The target is a DUF4157 domain-containing protein from Poribacteria bacterium.

Target sequence: MLSIRHWKPLFIQHQPILICLSYLAPIEIHAITLGPIVFSRNKIGAVTKNHESIHFQQYLETLFIGFLLVYLWDWLMGLFKYRDGRKAYFSIRTEQEAYRHQQDLTYLQTGRRRWTWLKE

Starting nanobody, numbered sequentially along the chain: QVQLQESGGGLVQAGGSLRLSCTTSGRTSGLVAYSWFRQAPGEEREFVGAILWDEENPYYADSVKGRFTISRDNAKNTFYLQMNSLKTEDTAVYYCAASQNVRFLRPEEFYDYWGQGTQVTVSS

In silico complex, binder last:
Amino acid sequence: MLSIRHWKPLFIQHQPILICLSYLAPIEIHAITLGPIVFSRNKIGAVTKNHESIHFQQYLETLFIGFLLVYLWDWLMGLFKYRDGRKAYFSIRTEQEAYRHQQDLTYLQTGRRRWTWLKE
Amino acid sequence: QVQLQESGGGLVQAGGSLRLSCTTSGRTSGLVAYSWFRQAPGEEREFVGAILWDEENPYYADSVKGRFTISRDNAKNTFYLQMNSLKTEDTAVYYCAASQNVRFLRPEEFYDYWGQGTQVTVSS
């Protein structure tokens, strides 16, 4: 049995789910990780896959529900601090880890430490 | 510092074609999304299309699907907007933009680097 660190999310192209989420956001979403599944509108490239796979590991670290709570908390605190949705989005600790490492396609294999995003 | 420069704008008759280029320079290593926007006089800036440097398929606004094509040449640090079957409502200043963002491709506020713009005028 492979260790949990080597688990990968399932990648599914499913536009209707993303259309629905984009209405709720309400910003059009290119791809998003929801628990063990990465939904995308189209075939996504290696950088986007890596970005969303980092989120899957964050889901695992936080027992899934914990990811959602930290994400919402960070977003709300960012809104209070910056009064700007874009700056709030980029202040989310789990997004900061993902954006910092998304171009390093070996990151998940060779050097990711658990909960590294907590130090953001 | 990242710099973007558009070229290729001009005057063209309705039904004609025009190709815009955007050349990037400087520290481009963190950039992923490359997009075109346009702004007609008195209008809000509008998303035209985007491409991620490692993806095959660009993303287009509905108003330009089937008429416009985005492509890239990573060796030249340049991406292109091929505009075919031009209409008078395509008249606008066209801007290129770039970002590290992989999630929100359409909103202009998620793009950090912008060109100066190039005028495209489509006459009837």

All structures and binding effects described here were computed, and none is an experimental finding.

## Round 1: N101A, V102I, E109S

In the binder's CDR3 loop, N101 hydrogen-bonded to target Y99, V102 sat against target H51 and Y99, and E109's backbone bonded to target R86. The variant's predicted grip was looser than before, so the starting design remained the parent sequence, the base for further swaps.

A101 only grazed target F90 and Y99, I102 added contact with target T48, and S109 kept the backbone bond. Lost contacts elsewhere, including binder Y59's hydrogen bond to target H30, may have contributed.

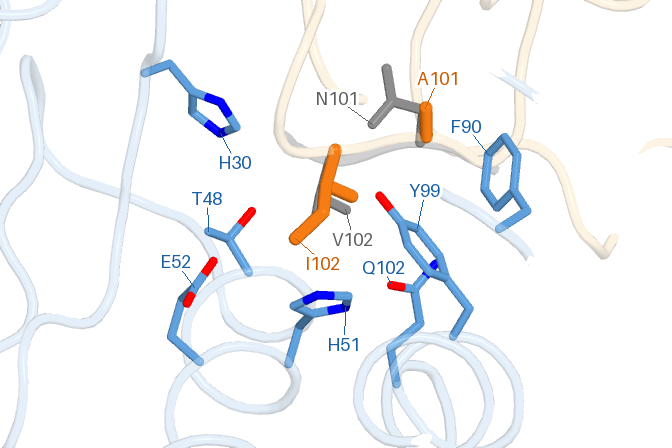
V102I and N101A, with old side chains in gray, new ones in orange, and target residues including T48, H51, F90 and Y99 in blue. Each close-up shows one of several predicted models, with close polar atoms joined by dashes; the text follows the consensus of the predictions, so the two can differ.

## Round 2: L52Y, N57D, L105F

Binder L52 in CDR2 and L105 in CDR3 both leaned on target H30, while N57 had no consistent partner. For predicted binding, these swaps were highly beneficial, and all three entered the parent sequence.

Y52 and F105 stayed on target H30, F105 also reached target E28, and D57 met target N42. Binder Y59 traded its hydrogen bond from target H30 to N42. The broader aromatic rings probably covered this loop better, though no swap can be credited alone.

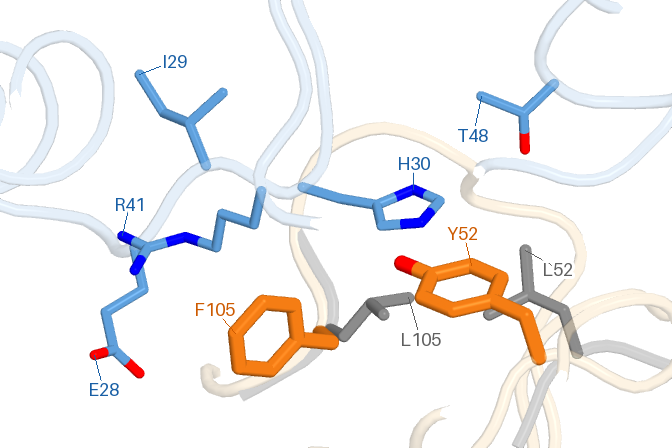
L105F and L52Y beside target E28, I29, H30 and R41.

## Round 3: L31I, E55Y, Q100Y

Binder L31 brushed target Q103, E55 hydrogen-bonded to target H30 and the G45 backbone, and Q100 rested on target Y99. The computed binding call was a large loss.

The variant could not be placed reliably. Tyrosine may have been a poor substitute for E55's hydrogen-bonding carboxylate.

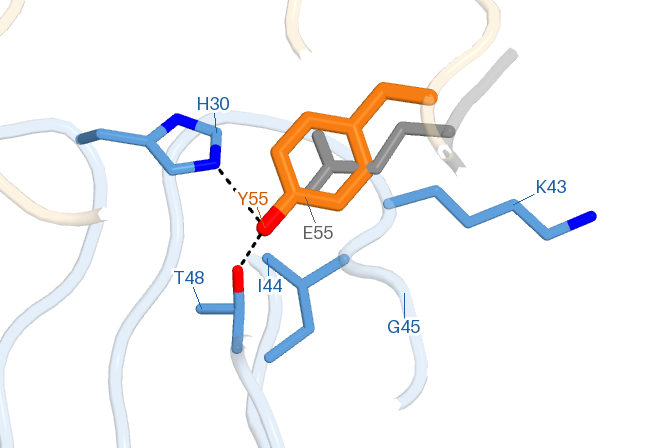
E55Y near target H30, I44 and G45.

## Round 4: S29H, R103L, F105Y

Binder R103 formed salt bridges with E52 and E95 on the target's helices. S29's backbone bonded to target Q103, and F105 covered target E28 and H30. The set was predicted to underperform the parent sequence badly.

No dependable binding arrangement emerged. Removing a positive charge from between acidic residues is a plausible cause.

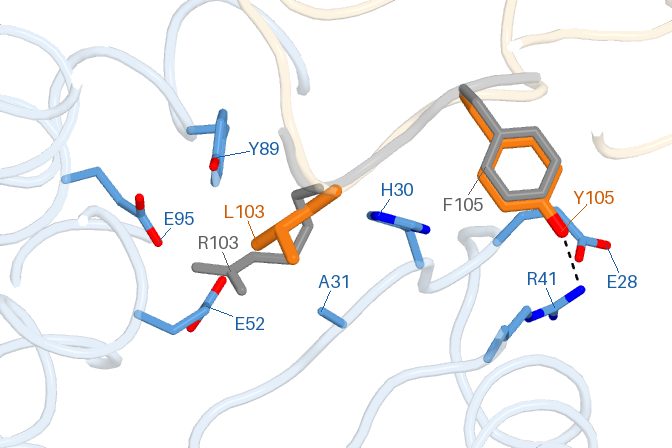
R103L and F105Y with target E28, H30, E52 and E95.

## Round 5: R103L, R106Y

Both binder arginines made salt bridges, R103 to target E52 and E95, and R106 to target E28. The variant's modelled grip was much looser.

L103 kept its backbone bond to target H30 and touched target H51, while Y106 lay against target E28. Neither neutral side chain could pair with a glutamate, and the new packing apparently did not compensate.

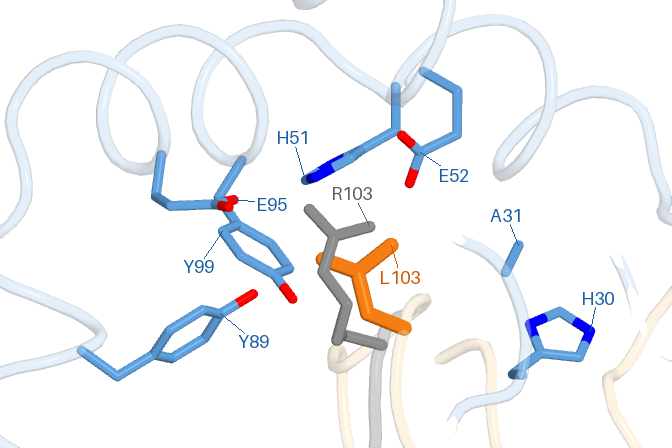
R103L among target H30, H51, E52 and E95.

## Round 6: E55D, R103S, F104Y

Binder E55 bonded to target H30 and G45, R103 paired with target E52 and E95, and F104 nestled among target I27, I29 and Y89. For expected binding, the swaps were very harmful.

The binder's position became uncertain. Serine lacks arginine's reach and charge, and tyrosine's hydroxyl may have suited the greasy patch poorly.

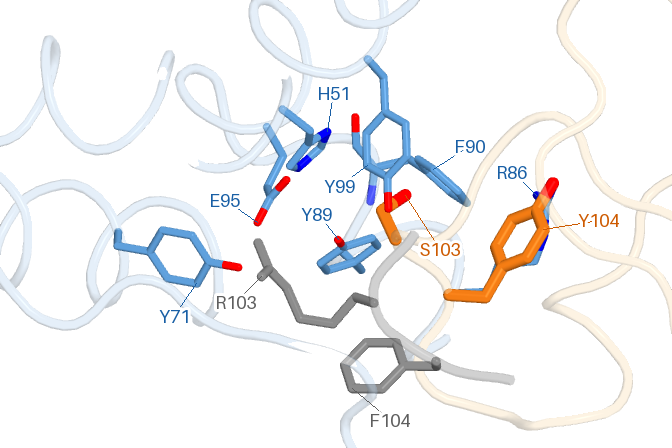
R103S and F104Y, overlaid on the parent sequence's pose, near target Y89, F90 and E95.

## Round 7: S29H, V102N, E109D

Binder V102 fitted against target T48, H51 and Y99, while the backbones of S29 and E109 bonded to target Q103 and R86, respectively. The predicted binding call was a heavy loss.

N102 gained hydrogen bonds to target H30, T48 and Q102. D109 kept its backbone bond, but H29 lost its own. The contacts do not readily explain the drop, although stripping water from an amide can cost more than its new bonds return.

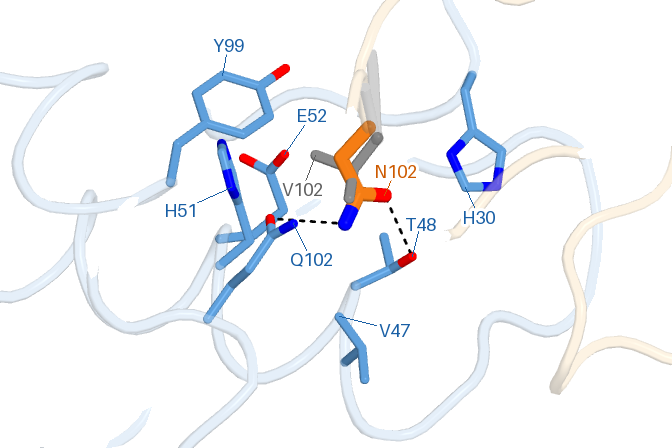
V102N with target H30, T48, H51, Y99 and Q102.

## Round 8: G30Q, V102W, R103Y

Binder G30 skimmed target Q102 and Q103, V102 sat by target H51, and R103 engaged target E52 and E95. In the prediction, this set fell far short of the parent sequence.

There was no trustworthy complex to inspect. Tryptophan may have crowded the site just as tyrosine removed the neighbouring charge.

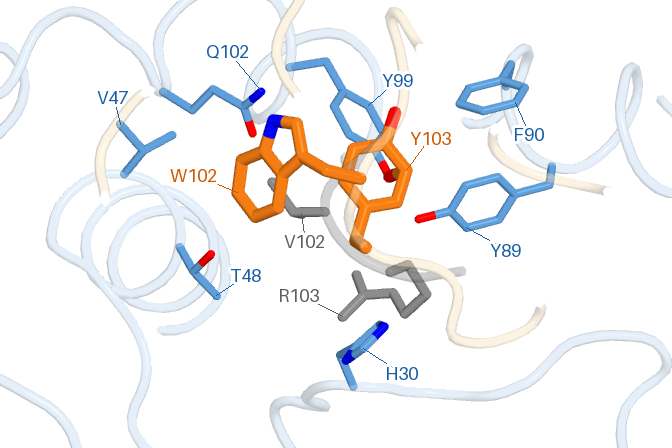
R103Y and V102W near target H30, T48, Y89 and Y99.

## Round 9: G30D, F104M, R106K

Binder G30 lay at the interface's edge, F104 contacted target I27, I29 and Y89, and R106 paired with target E28. The variant's computed grip was far weaker.

D30 stayed peripheral, M104 lost target I29, and K106 touched target E28 without a salt bridge. Flexible methionine probably filled the hydrophobic patch less well than a flat ring.

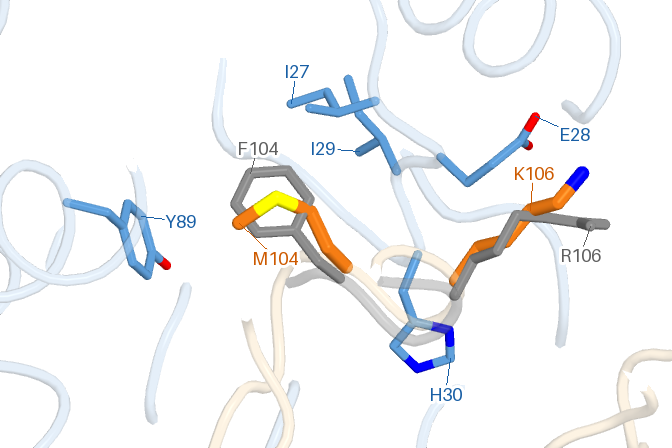
F104M and R106K beside target I27, E28, I29 and Y89.

## Round 10: S29N, F105N

Binder S29 bonded through its backbone to target Q103, and F105 lay across target E28 and H30. For modelled binding, the pair was strongly harmful.

No convincing placement was found. A small polar amide likely could not replace the ring's packing surface.

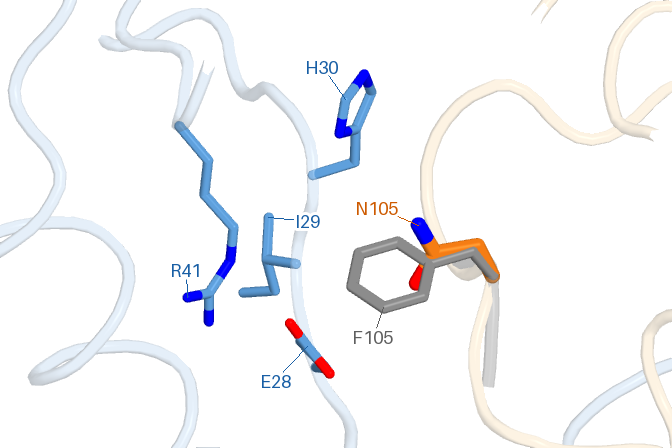
F105N with target E28, I29, H30 and R41.

## Round 11: Q100W, V102D, F110E

Binder Q100 and V102 both touched target Y99, and F110 rested on target R86, Y89 and F90. The binding prediction was a steep loss.

The complex was too uncertain to read. Putting carboxylates where hydrophobic side chains had been sheltered is a likely cost.

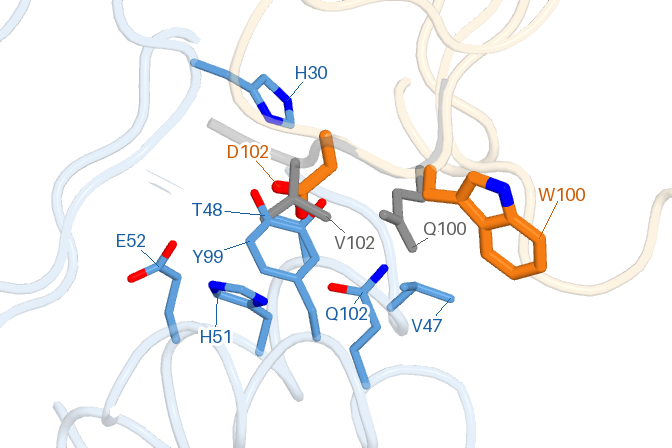
V102D and Q100W, overlaid on the parent sequence's pose, near target T48, H51, E52 and Y99.

## Round 12: N101D, V102I, F105I

Binder N101 bonded to target Y99, V102 touched target T48, H51 and Y99, and F105 covered target E28 and H30. The set was predicted to trail the parent sequence by a wide margin.

D101 kept its bond, I102 lost target T48, and I105 kept its neighbours while adding a backbone bond to target E28. These modest changes explain little, though the missing ring or added charge may have mattered.

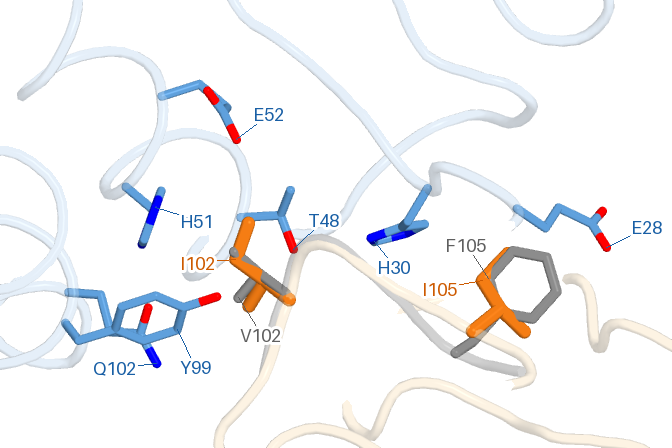
V102I and F105I with target E28, H30, T48, H51 and Y99.

## Round 13: D54H, V102T, R106H

Binder D54 hydrogen-bonded to the backbone of target A46 and V47, V102 sat against target H51, and R106 paired with target E28. The variant's expected grip was much looser.

Its contacts could not be assigned reliably. Aspartate suits the exposed backbone amides at the start of a helix, so histidine may have removed a useful cap.

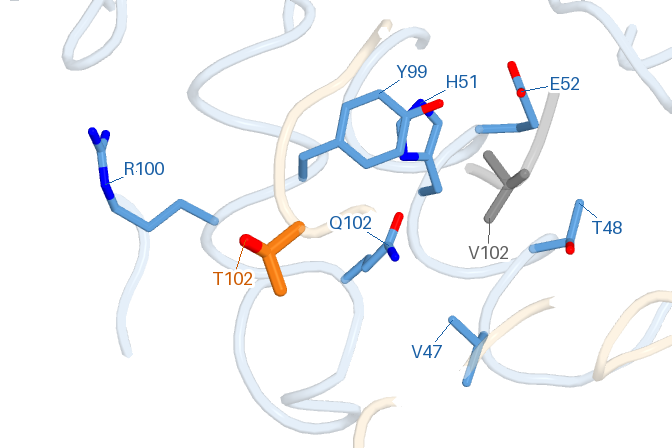
V102T, overlaid on the parent sequence's pose, near target T48, H51 and Y99.

## Round 14: Y52F, R103S, R106N

Binder Y52 leaned on target H30, R103 paired with target E52 and E95, and R106 with target E28. For predicted binding, the swaps were severely harmful.

F52 and N106 had no lasting partners, S103 only brushed target Y99, and binder V102 lost its hold on that tyrosine. Without R103, the loop probably lacked its anchor.

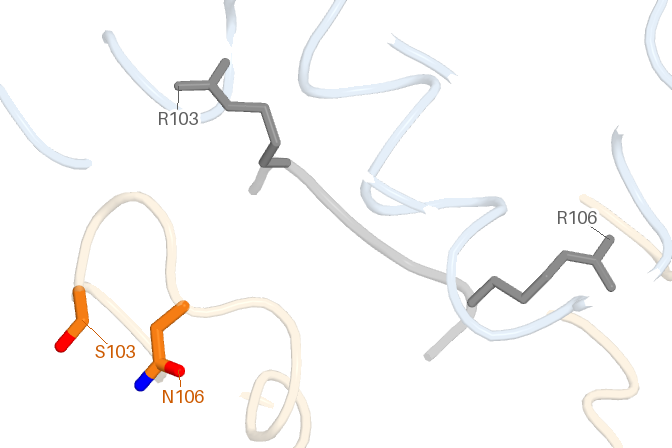
R103S and R106N, with the old binder overlaid on the new pose and no target residue near enough to draw.

## Round 15: N101V, V102T, R106S

Binder N101 bonded to target Y99, V102 touched target T48, H51 and Y99, and R106 made a salt bridge to target E28. The computed binding call was a gain, and all three swaps joined the parent sequence.

V101 settled against target F90, T102 hydrogen-bonded to target H51, and S106 still touched target E28, showing that the salt bridge was dispensable here. Threonine plausibly offered a hydroxyl while keeping valine's shape. However, V102T also appeared in round 13's predicted loss, so its companions mattered.

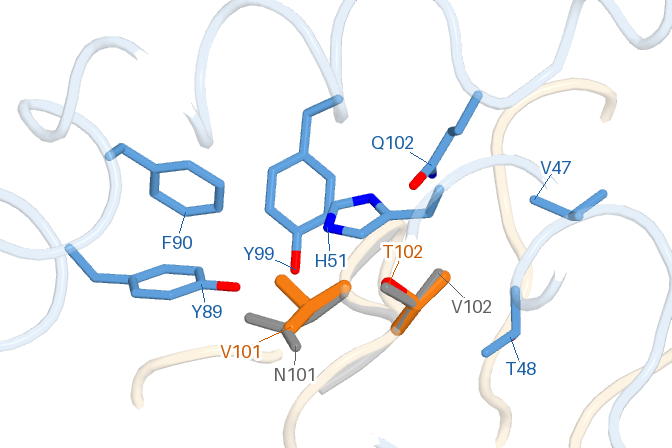
V102T and N101V beside target T48, H51, F90 and Y99.

## Round 16: Y59L, R103Y, F104Y

Binder Y59 contacted target H30, R41 and N42, R103 held target E52 and E95, and F104 sat among target I27, I29 and Y89. This set was predicted to perform far below the parent sequence.

No reliable docking arrangement appeared. Losing R103's charge is again the likeliest cause, perhaps compounded by leucine's inability to make Y59's hydrogen bond to target N42.

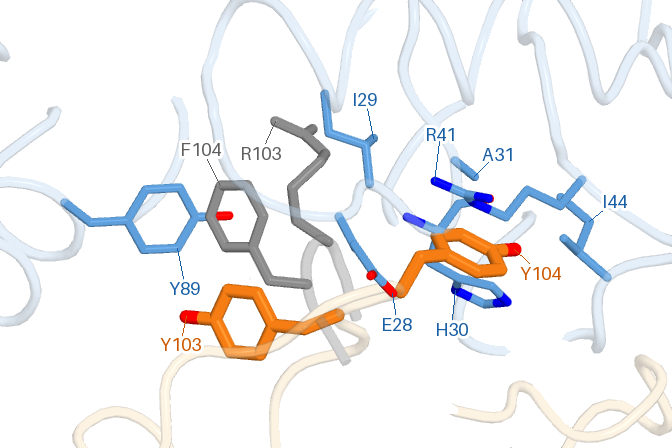
R103Y and F104Y, overlaid on the parent sequence's pose, near target I29, H30 and Y89.

## Round 17: P107T, D112S

Binder P107 touched target I27, and D112 formed a salt bridge with target R86. The variant's predicted grip was tighter, and both swaps were kept.

T107 stayed on target I27, while S112 scarcely reached target R86. Binder F105 gained contact with target I29, and F110 with target I27. Replacing a rigid proline may have let these rings settle closer, though the swaps were not tested separately.

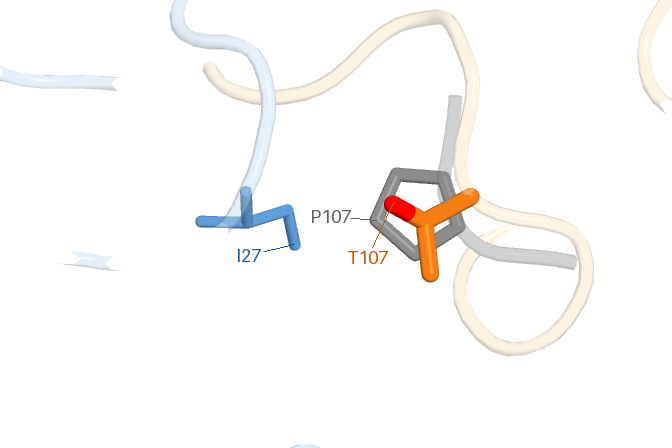
P107T next to target I27.

## What this target wants

The best design overall came from round 17 and was predicted to bind far better than the start. It carried L52Y, N57D, N101V, V102T, L105F, R106S, P107T and D112S.

Final sequence: QVQLQESGGGLVQAGGSLRLSCTTSGRTSGLVAYSWFRQAPGEEREFVGAIYWDEEDPYYADSVKGRFTISRDNAKNTFYLQMNSLKTEDTAVYYCAASQVTRFFSTEEFYSYWGQGTQVTVSS

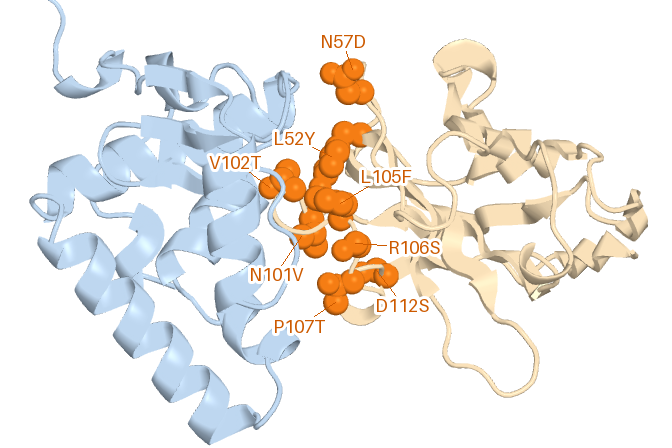
The final complex, with the target in pale blue, the binder in pale orange, and side chains that differ from the start as orange spheres.

The predictions favor arginine at binder position 103, reaching target E52, E95 and H55. Every variant that replaced it fared far worse, although each carried other swaps too. The salt bridges from binder positions 106 and 112, by contrast, could be given up.

Around that anchor, they favor phenylalanines at binder positions 104, 105 and 110, covering the target's I27 to H30 loop and the helical face bearing R86, Y89 and F90. Compact side chains suit binder positions 101 and 102, with valine against target F90 and threonine bonding to target H51. In CDR2, the favored arrangement has Y52 and Y59 on target H30, D54 and E55 bonding to the target backbone from G45 to V47, and D57 beside target N42.

With the caution that swaps always came in groups, the predictions argue against removing the charge at binder position 103, trading the interface phenylalanines for non-aromatic residues, disturbing D54 or E55, or placing a bulky or charged side chain at position 102.